Q: Which surface of the target does this binder cover?

A: The target is ydhR, a putative bacterial monooxygenase. The binder, a 72-residue miniprotein, lays two helices across two target helices and their neighboring loops, a patch of hydrophobic side chains, glycines and a few charges. All structures and binding effects here are computed predictions, not experimental findings.

Q: The target sequence is: MPILLQIDFPFQGPWGAEMSATMQGLAESIAQEPGLLWKIWTENPETSEAGGIYLFKDRPSAEAYLAMHTARLVGFGLPHVNAKLFEVNRELSAIDRGPIGS

The starting binder, our first reference, is: SNFTPEERFFFSELAVFLRLFRRRIEKGDYEKARESLEIFVEYARENFTSELVKEIVDETERRLSELLERLQ

Computed backbone of the complex, before any changes:
């Protein structure tokens, strides 16, 4: 059963193209994360927040990533991480063409 | 390059840390920069076992601590 992970945290930049340059290697590493189906990177300079929306194949994969990634973010000096795990409503998501996996 | 998967993972995380550290220095947030360096060094020592990573972490701590001392 796929699990959606929502993460956000206070972040003072960089944003946009500079965010992309700064995080490229991390994004490449995350692409190899066990059980990850996809990630959408999110940022909001107006509220000074960054984060991501992730879809994992199962709960163990999502929980393992969340534990590791939270420690990593703290190591980057970003200690105030908000995270939520959700089950996906497959029927409704399919109607709206959500990328929920097969 | 002949780096292990663990070492490549570390390099990606180090690159992020260094860019954020530099930005804190540019903004004059020296106490936050110092705190994040201490936390990153501890995180890296706890999560990576490669001898190359250990050497880089030690050198990073030394160089950035010296920079922070000069900025006081």
């Amino acid at each position: 059963m796929p699990i959606l992970l929502q993460i956000d945290f206070p972040f003072q930049g960089p944003w946009g193209a500079e965010m992309s340059a700064t995080m490229q290697g991390l994004a490449e590493s995350i692409a190899q994360e066990p059980g990850l189906l996809w990630k959408i990177w999110t940022e909001n300079p107006e509220t000074s927040e960054a984060g991501g929306i992730y879809l994992f194949k199962d709960r163990p994969s999502a929980e393992a990533y969340l534990a590791m990634h939270t420690a990593r973010l703290v190591g980057f000096g970003l200690p105030h991480v908000n995270a939520k795990l959700f089950e996906v409503n497959r029927e409704l998501s399919a109607i709206d063409r959500g990328p929920i996996g097969s | 390059s002949n780096f292990t998967p663990e070492e490549r993972f570390f390099f990606s995380e180090l690159a992020v840390f260094l860019r954020l550290f530099r930005r804190r220095i540019e903004k004059g947030d020296y106490e936050k920069a110092r705190e994040s360096l201490e936390i990153f060094v501890e995180y890296a020592r706890e999560n990576f076992t490669s001898e190359l990573v250990k050497e880089i972490v030690d050198e990073t701590e030394r160089r950035l601590s010296e920079l922070l001392e000069r900025l006081q």

In the binder, Val16 on the first helix touches target Met23, Leu26 and Phe76, and Ile39 on the second touches Val74. After V16Y+I39S, does it bind more or less avidly?

A: Much less avidly, the prediction says, with no reliable placement on the target. Tyrosine may crowd the hydrophobic patch and serine may give up a nonpolar contact, but their effects cannot be separated.

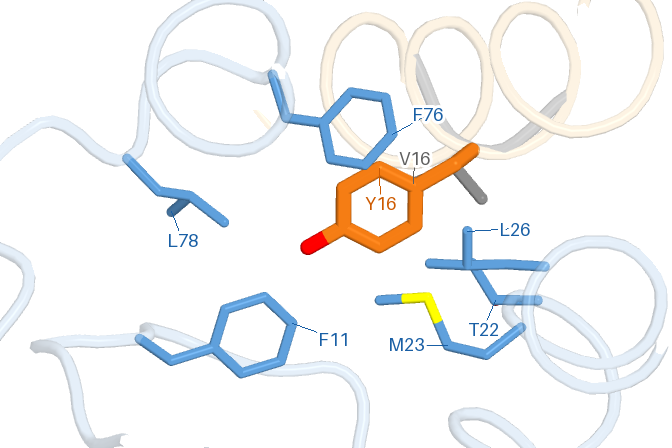
V16Y laid onto the reference pose near target Met23, Leu26 and Phe76, with the old side chain gray, the new one orange and target residues blue. These views use one predicted model apiece and draw its polar contacts as dashes; the text counts only contacts that most of the models share.

Q: Binder Phe40, on the second helix, rests against target Gly75. Is F40D predicted to improve on the reference?

A: No, it is a large step backward, and the binding geometry becomes uncertain. Glycine leaves backbone exposed for a ring to cover, which a small, charged aspartate probably cannot do.

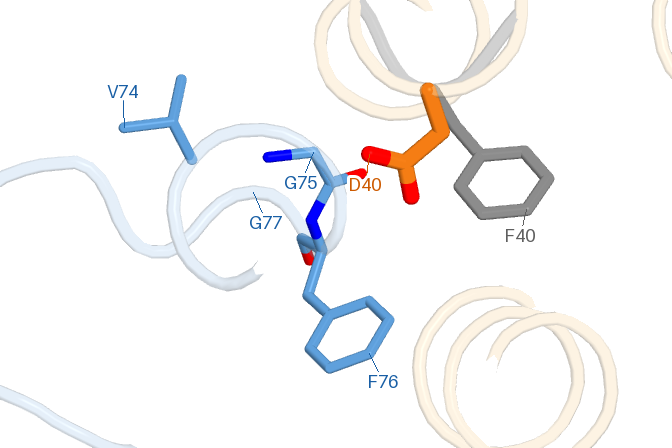
F40D laid onto the reference pose near target Val74, Gly75 and Phe76.

Q: On the binder's first helix, Phe9 touches target Ser29, and Arg24 hydrogen-bonds to the backbone of Phe76 and Gly77. Does F9Q+R24N improve recognition?

A: No, predicted recognition worsens sharply, leaving no dependable arrangement. Asparagine may be too short to reach that backbone, though either replacement could be responsible.

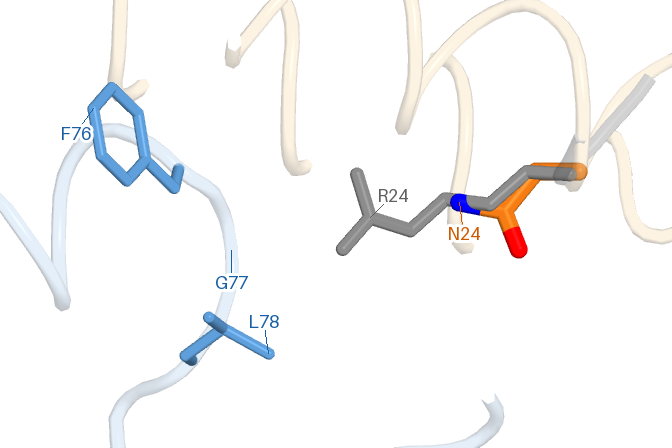
R24N laid onto the reference pose near target Phe76, Gly77 and Leu78.

Q: Binder Val16 sits on the hydrophobic patch, and Arg19 leans on target Thr22. What is the predicted consequence of V16W+R19V?

A: Decline. It is steep, and the new contacts are unclear. Tryptophan is plausibly too bulky, although shortening residue 19 may also matter.

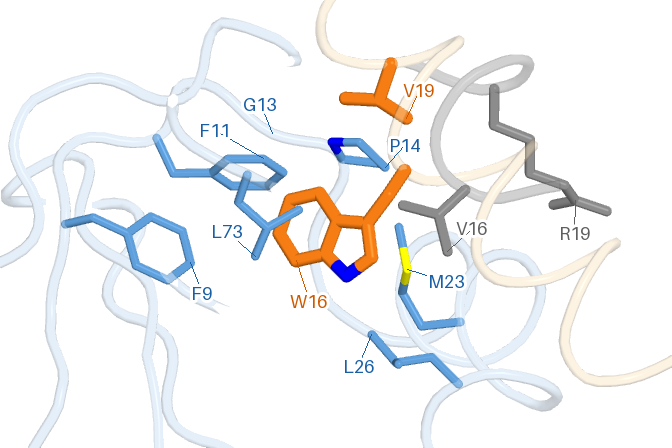
V16W+R19V with target Phe11, Pro14, Met23 and Leu26.

Q: Binder Leu20, on the first helix, contacts target Phe11. Imagine a mutant differing only by L20F. How would its affinity compare?

A: Its predicted affinity is far lower than the reference's, with no well-defined complex. The side chain stays hydrophobic, so the ring's size or shape is the likely problem.

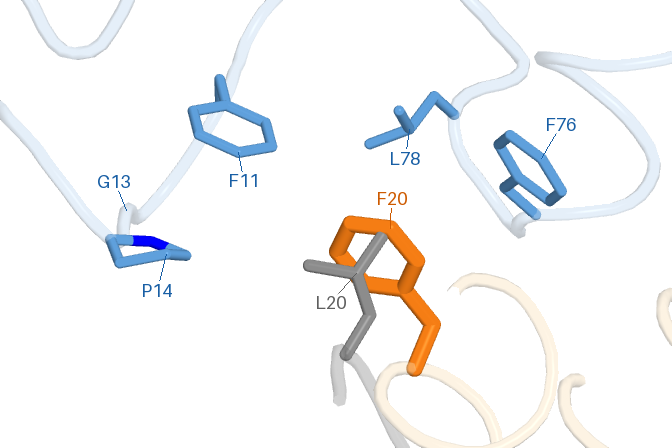
L20F with target Phe11, Phe76 and Leu78.

Q: Binder Arg24 reaches the target backbone at Phe76 and Gly77. After R24L alone, is binding more or less avid?

A: Far less avid, by prediction, and the binder has no clear seat. Leucine's side chain cannot donate hydrogen bonds, which suggests that arginine's bonds help anchor the helix.

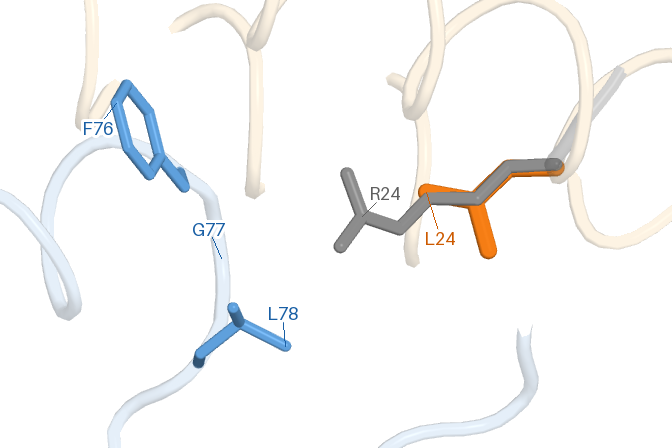
R24L laid onto the reference pose near target Phe76 and Gly77.

Q: V16A trims the binder side chain facing target Met23, Leu26 and Phe76. Is that predicted to be an improvement?

A: No, a big step backward, without a trustworthy docking position. Alanine probably leaves the hydrophobic patch underfilled.

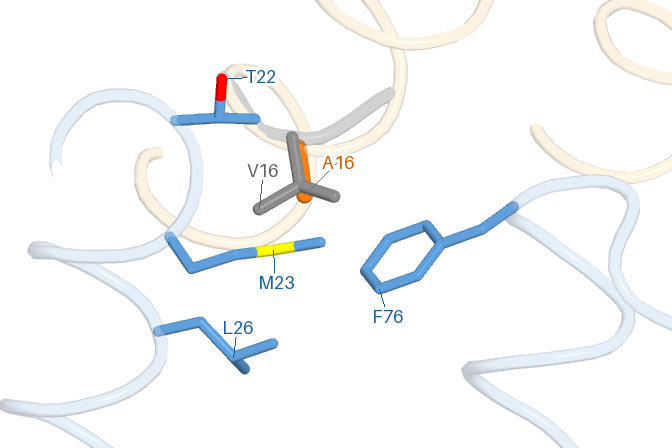
V16A laid onto the reference pose near target Met23, Leu26 and Phe76.

Q: Binder Ser12, on the first helix, lies against target Gly25. Does S12V confer better recognition?

A: No, computed recognition is much worse, and the fit is unresolved. Helices can approach closely at a glycine, perhaps leaving no room for branched valine.

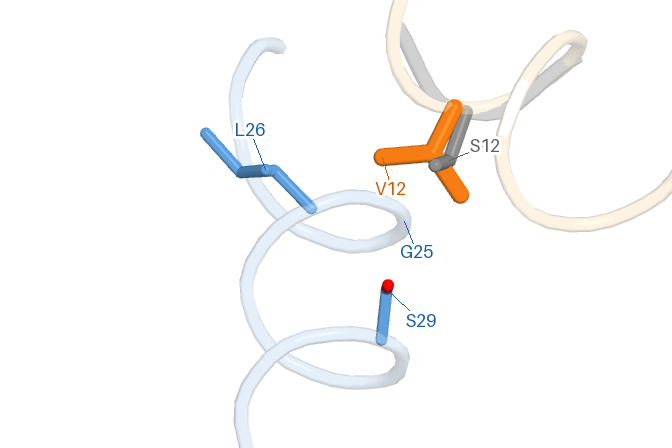
S12V laid onto the reference pose near target Gly25, Leu26 and Ser29.

Q: On the binder's first helix, Glu13 forms a salt bridge with target Arg72 and touches Phe76, while Lys27 hydrogen-bonds to the Gln12 backbone. What verdict describes the prediction for E13Q+K27E?

A: Decline. The drop is large, with no settled binding mode. Glutamine cannot form the salt bridge and glutamate cannot donate the hydrogen bond, so either loss may contribute.

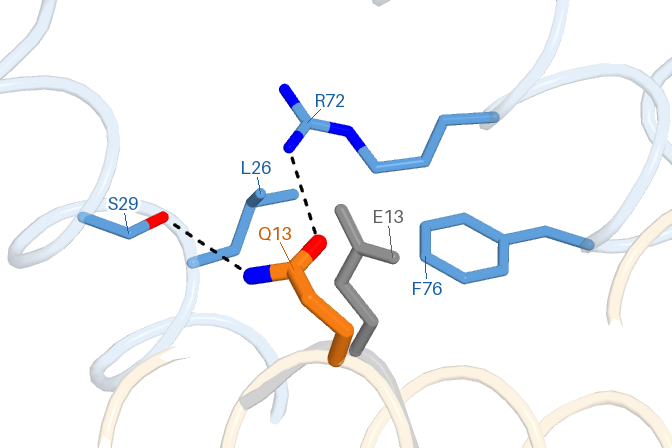
E13Q with target Arg72 and Phe76.

Q: Binder Phe9 touches target Ser29, and Arg19 touches Thr22. How would the affinity of F9L+R19Y compare?

A: Its predicted affinity is far higher, and this mutant becomes the reference. Tyr19 lies against target Pro14, Glu18 and Thr22 and hydrogen-bonds to Glu18, while Leu9 only grazes Ser29 and Arg72. Binder Arg23 loses its contact with Pro14, and Lys27 its bond to Gln12. Tyrosine's combination of ring and hydroxyl plausibly drives the gain, but neither replacement is seen alone.

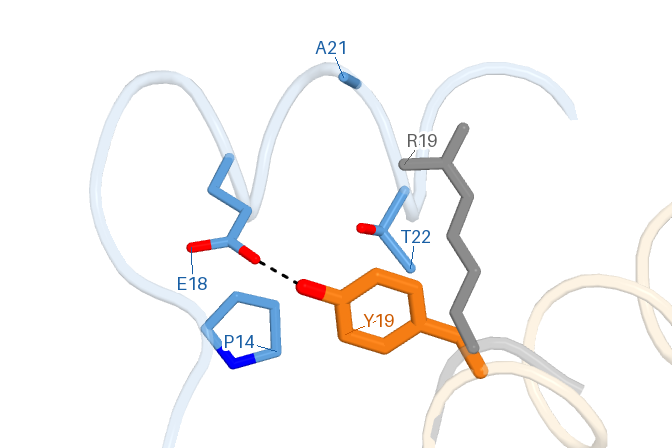
R19Y with target Pro14, Glu18 and Thr22.

Q: In this reference, binder Glu13 still pairs with target Arg72, and Lys27 just brushes Gln12. After E13Q+K27E here, is binding more or less avid?

A: Less avid, as modelled, though this time the complex stays defined. Gln13 hydrogen-bonds to Arg72 and still touches Phe76, while Glu27 finds no lasting partner. A neutral hydrogen bond may be a poorer substitute for the salt bridge, but the charge reversal at 27 could also count.

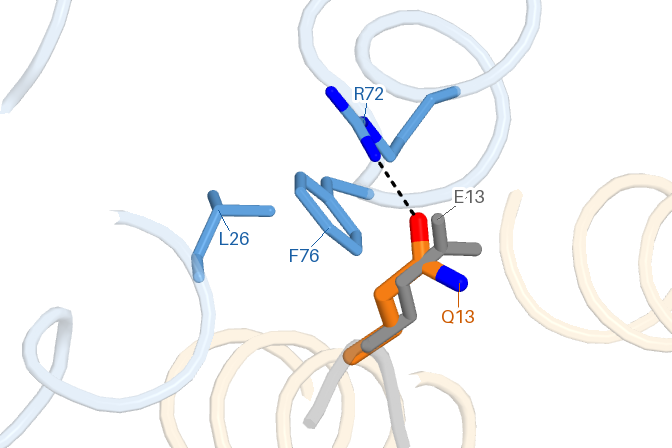
E13Q with target Leu26, Arg72 and Phe76.

Q: Binder Leu9 skims target Ser29 and Arg72, and Phe40 covers Gly75. Is L9W+F40T predicted to beat the reference?

A: No, it is a major step backward, with uncertain contacts. Losing the ring over Gly75 would fit the F40D result, although tryptophan may add its own cost.

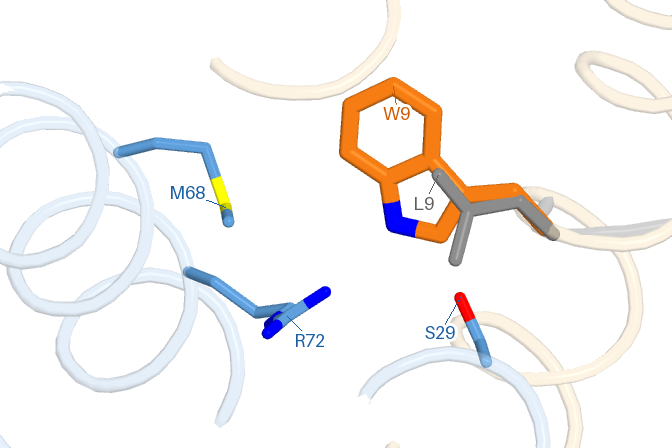
L9W laid onto the reference pose near target Ser29, Met68 and Arg72.

Q: Binder Arg24 now rests on target Gly77 as well as bonding to the backbone there and at Phe76. Does R24F improve recognition?

A: No, predicted recognition worsens greatly, and no convincing orientation emerges. Taken with the leucine and asparagine mutants, this suggests a need for both reach and hydrogen-bond donors.

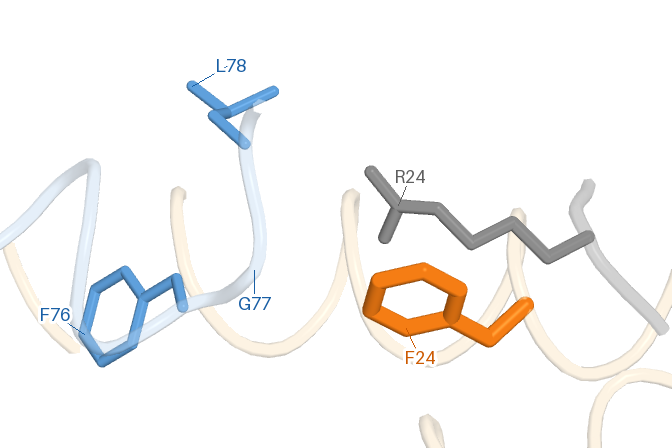
R24F with target Phe76, Gly77 and Leu78.

Q: Binder Tyr43, on the second helix, lies against target Ala71 and Arg72. What is expected of Y43W?

A: Decline. It is severe, and the binder's position is left in doubt. The larger ring may not fit, but there are no reliable contacts to confirm that.

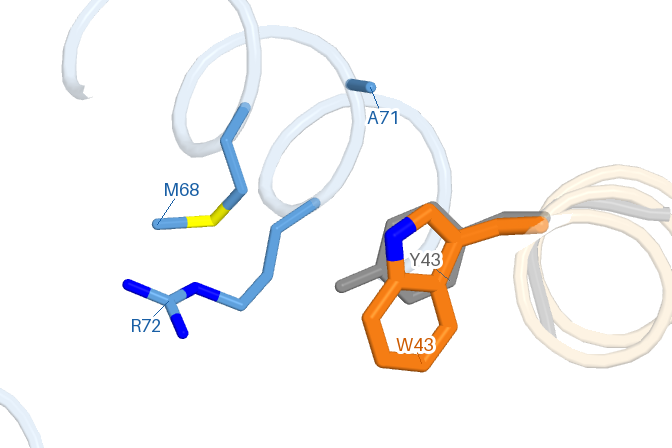
Y43W laid onto the reference pose near target Met68, Ala71 and Arg72.

Q: Binder Leu9 hardly reaches target Ser29 and Arg72, and Val16 now touches Met23 and Phe76. How would affinity compare with L9E+V16L?

A: It is predicted to be far lower. Yet Glu9 gains a salt bridge with Arg72, and Leu16 keeps both of valine's partners. Binder Phe40 also picks up Phe76, while Tyr19 stops packing against Glu18. These contacts do not readily explain so large a loss.

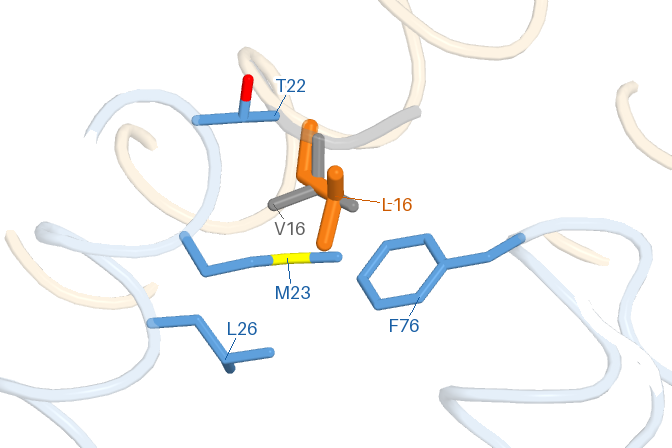
V16L with target Met23, Leu26 and Phe76.

Q: After V16R, at that same binder position against target Met23 and Phe76, is binding more or less avid?

A: Much less avid, by prediction, with no credible bound arrangement. A long, charged side chain probably suits neither the space nor its nonpolar lining.

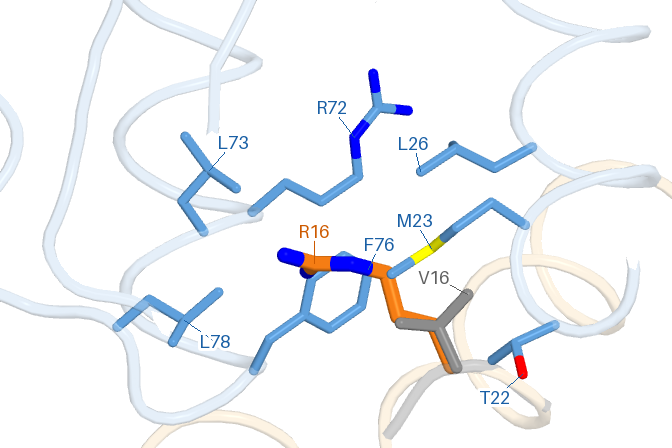
V16R laid onto the reference pose near target Met23, Leu26 and Phe76.

Q: F40L replaces the binder's ring over target Gly75 with another hydrophobic side chain. Is it predicted to be an improvement?

A: No, a long step backward, and the placement is unreliable. Hydrophobicity alone seems insufficient, and a need for a flat aromatic face would fit the aspartate and threonine mutants too.

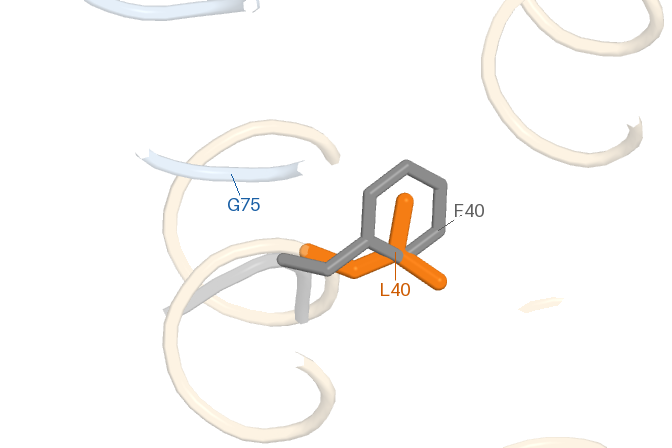
F40L laid onto the reference pose near target Gly75.

Q: Binder Leu20 now touches target Phe11 and Phe76. Does L20I improve recognition?

A: Yes, predicted recognition improves, and the replacement is kept. Ile20 contacts Phe76 and trades Phe11 for Leu78, while binder Arg24 loses its bond to the Phe76 backbone. Isoleucine matches leucine in size but branches nearer the backbone, which may fit this hollow better without phenylalanine's bulk.

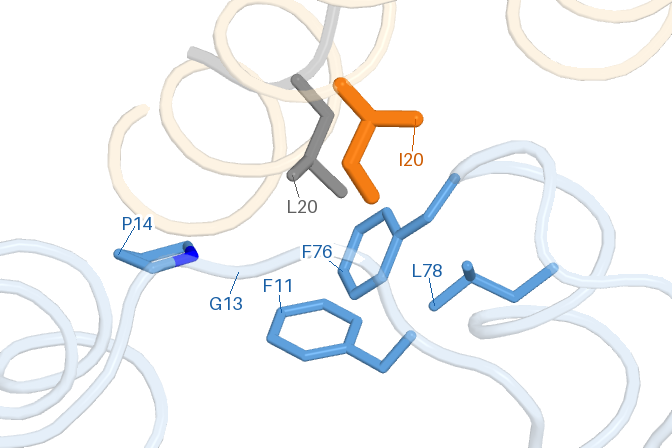
L20I with target Phe11, Phe76 and Leu78.

Q: Which design is best overall?

A: F9L+R19Y+L20I, predicted to bind far better than the start: SNFTPEERLFFSELAVFLYIFRRRIEKGDYEKARESLEIFVEYARENFTSELVKEIVDETERRLSELLERLQ

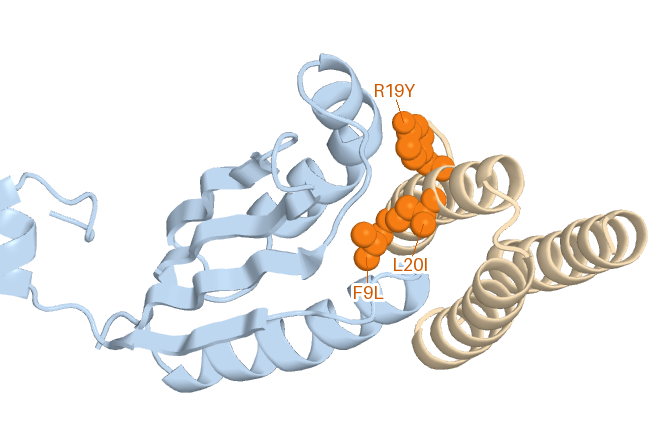
The final complex, with the target pale blue, the binder pale orange and the side chains of F9L+R19Y+L20I as orange spheres.

Q: What does this target want from a binder?

A: The predictions favor compact, branched hydrophobic residues at the center, with binder Val16 and Ile20 against target Met23, Phe76 and Leu78, and binder Phe17 also touching Phe76. They favor a small Ser12 opposite target Gly25 and a flat Phe40 over Gly75, flanked by binder Ile39 on Val74 and Tyr43 on Ala71 and Arg72.

Around that center, the favored design has matched polar contacts: binder Glu13 with target Arg72, Tyr19 with Glu18, and Arg23 and Arg24 with the backbone of Gln12 and Gly77 respectively. Tyr19 comes together with Leu9, so they share the credit.

The predictions disfavor extra bulk at binder positions 12, 16, 20 and 43, shrinking or charging residue 16, removing the ring at 40, and putting a hydrophobic side chain in place of Arg24.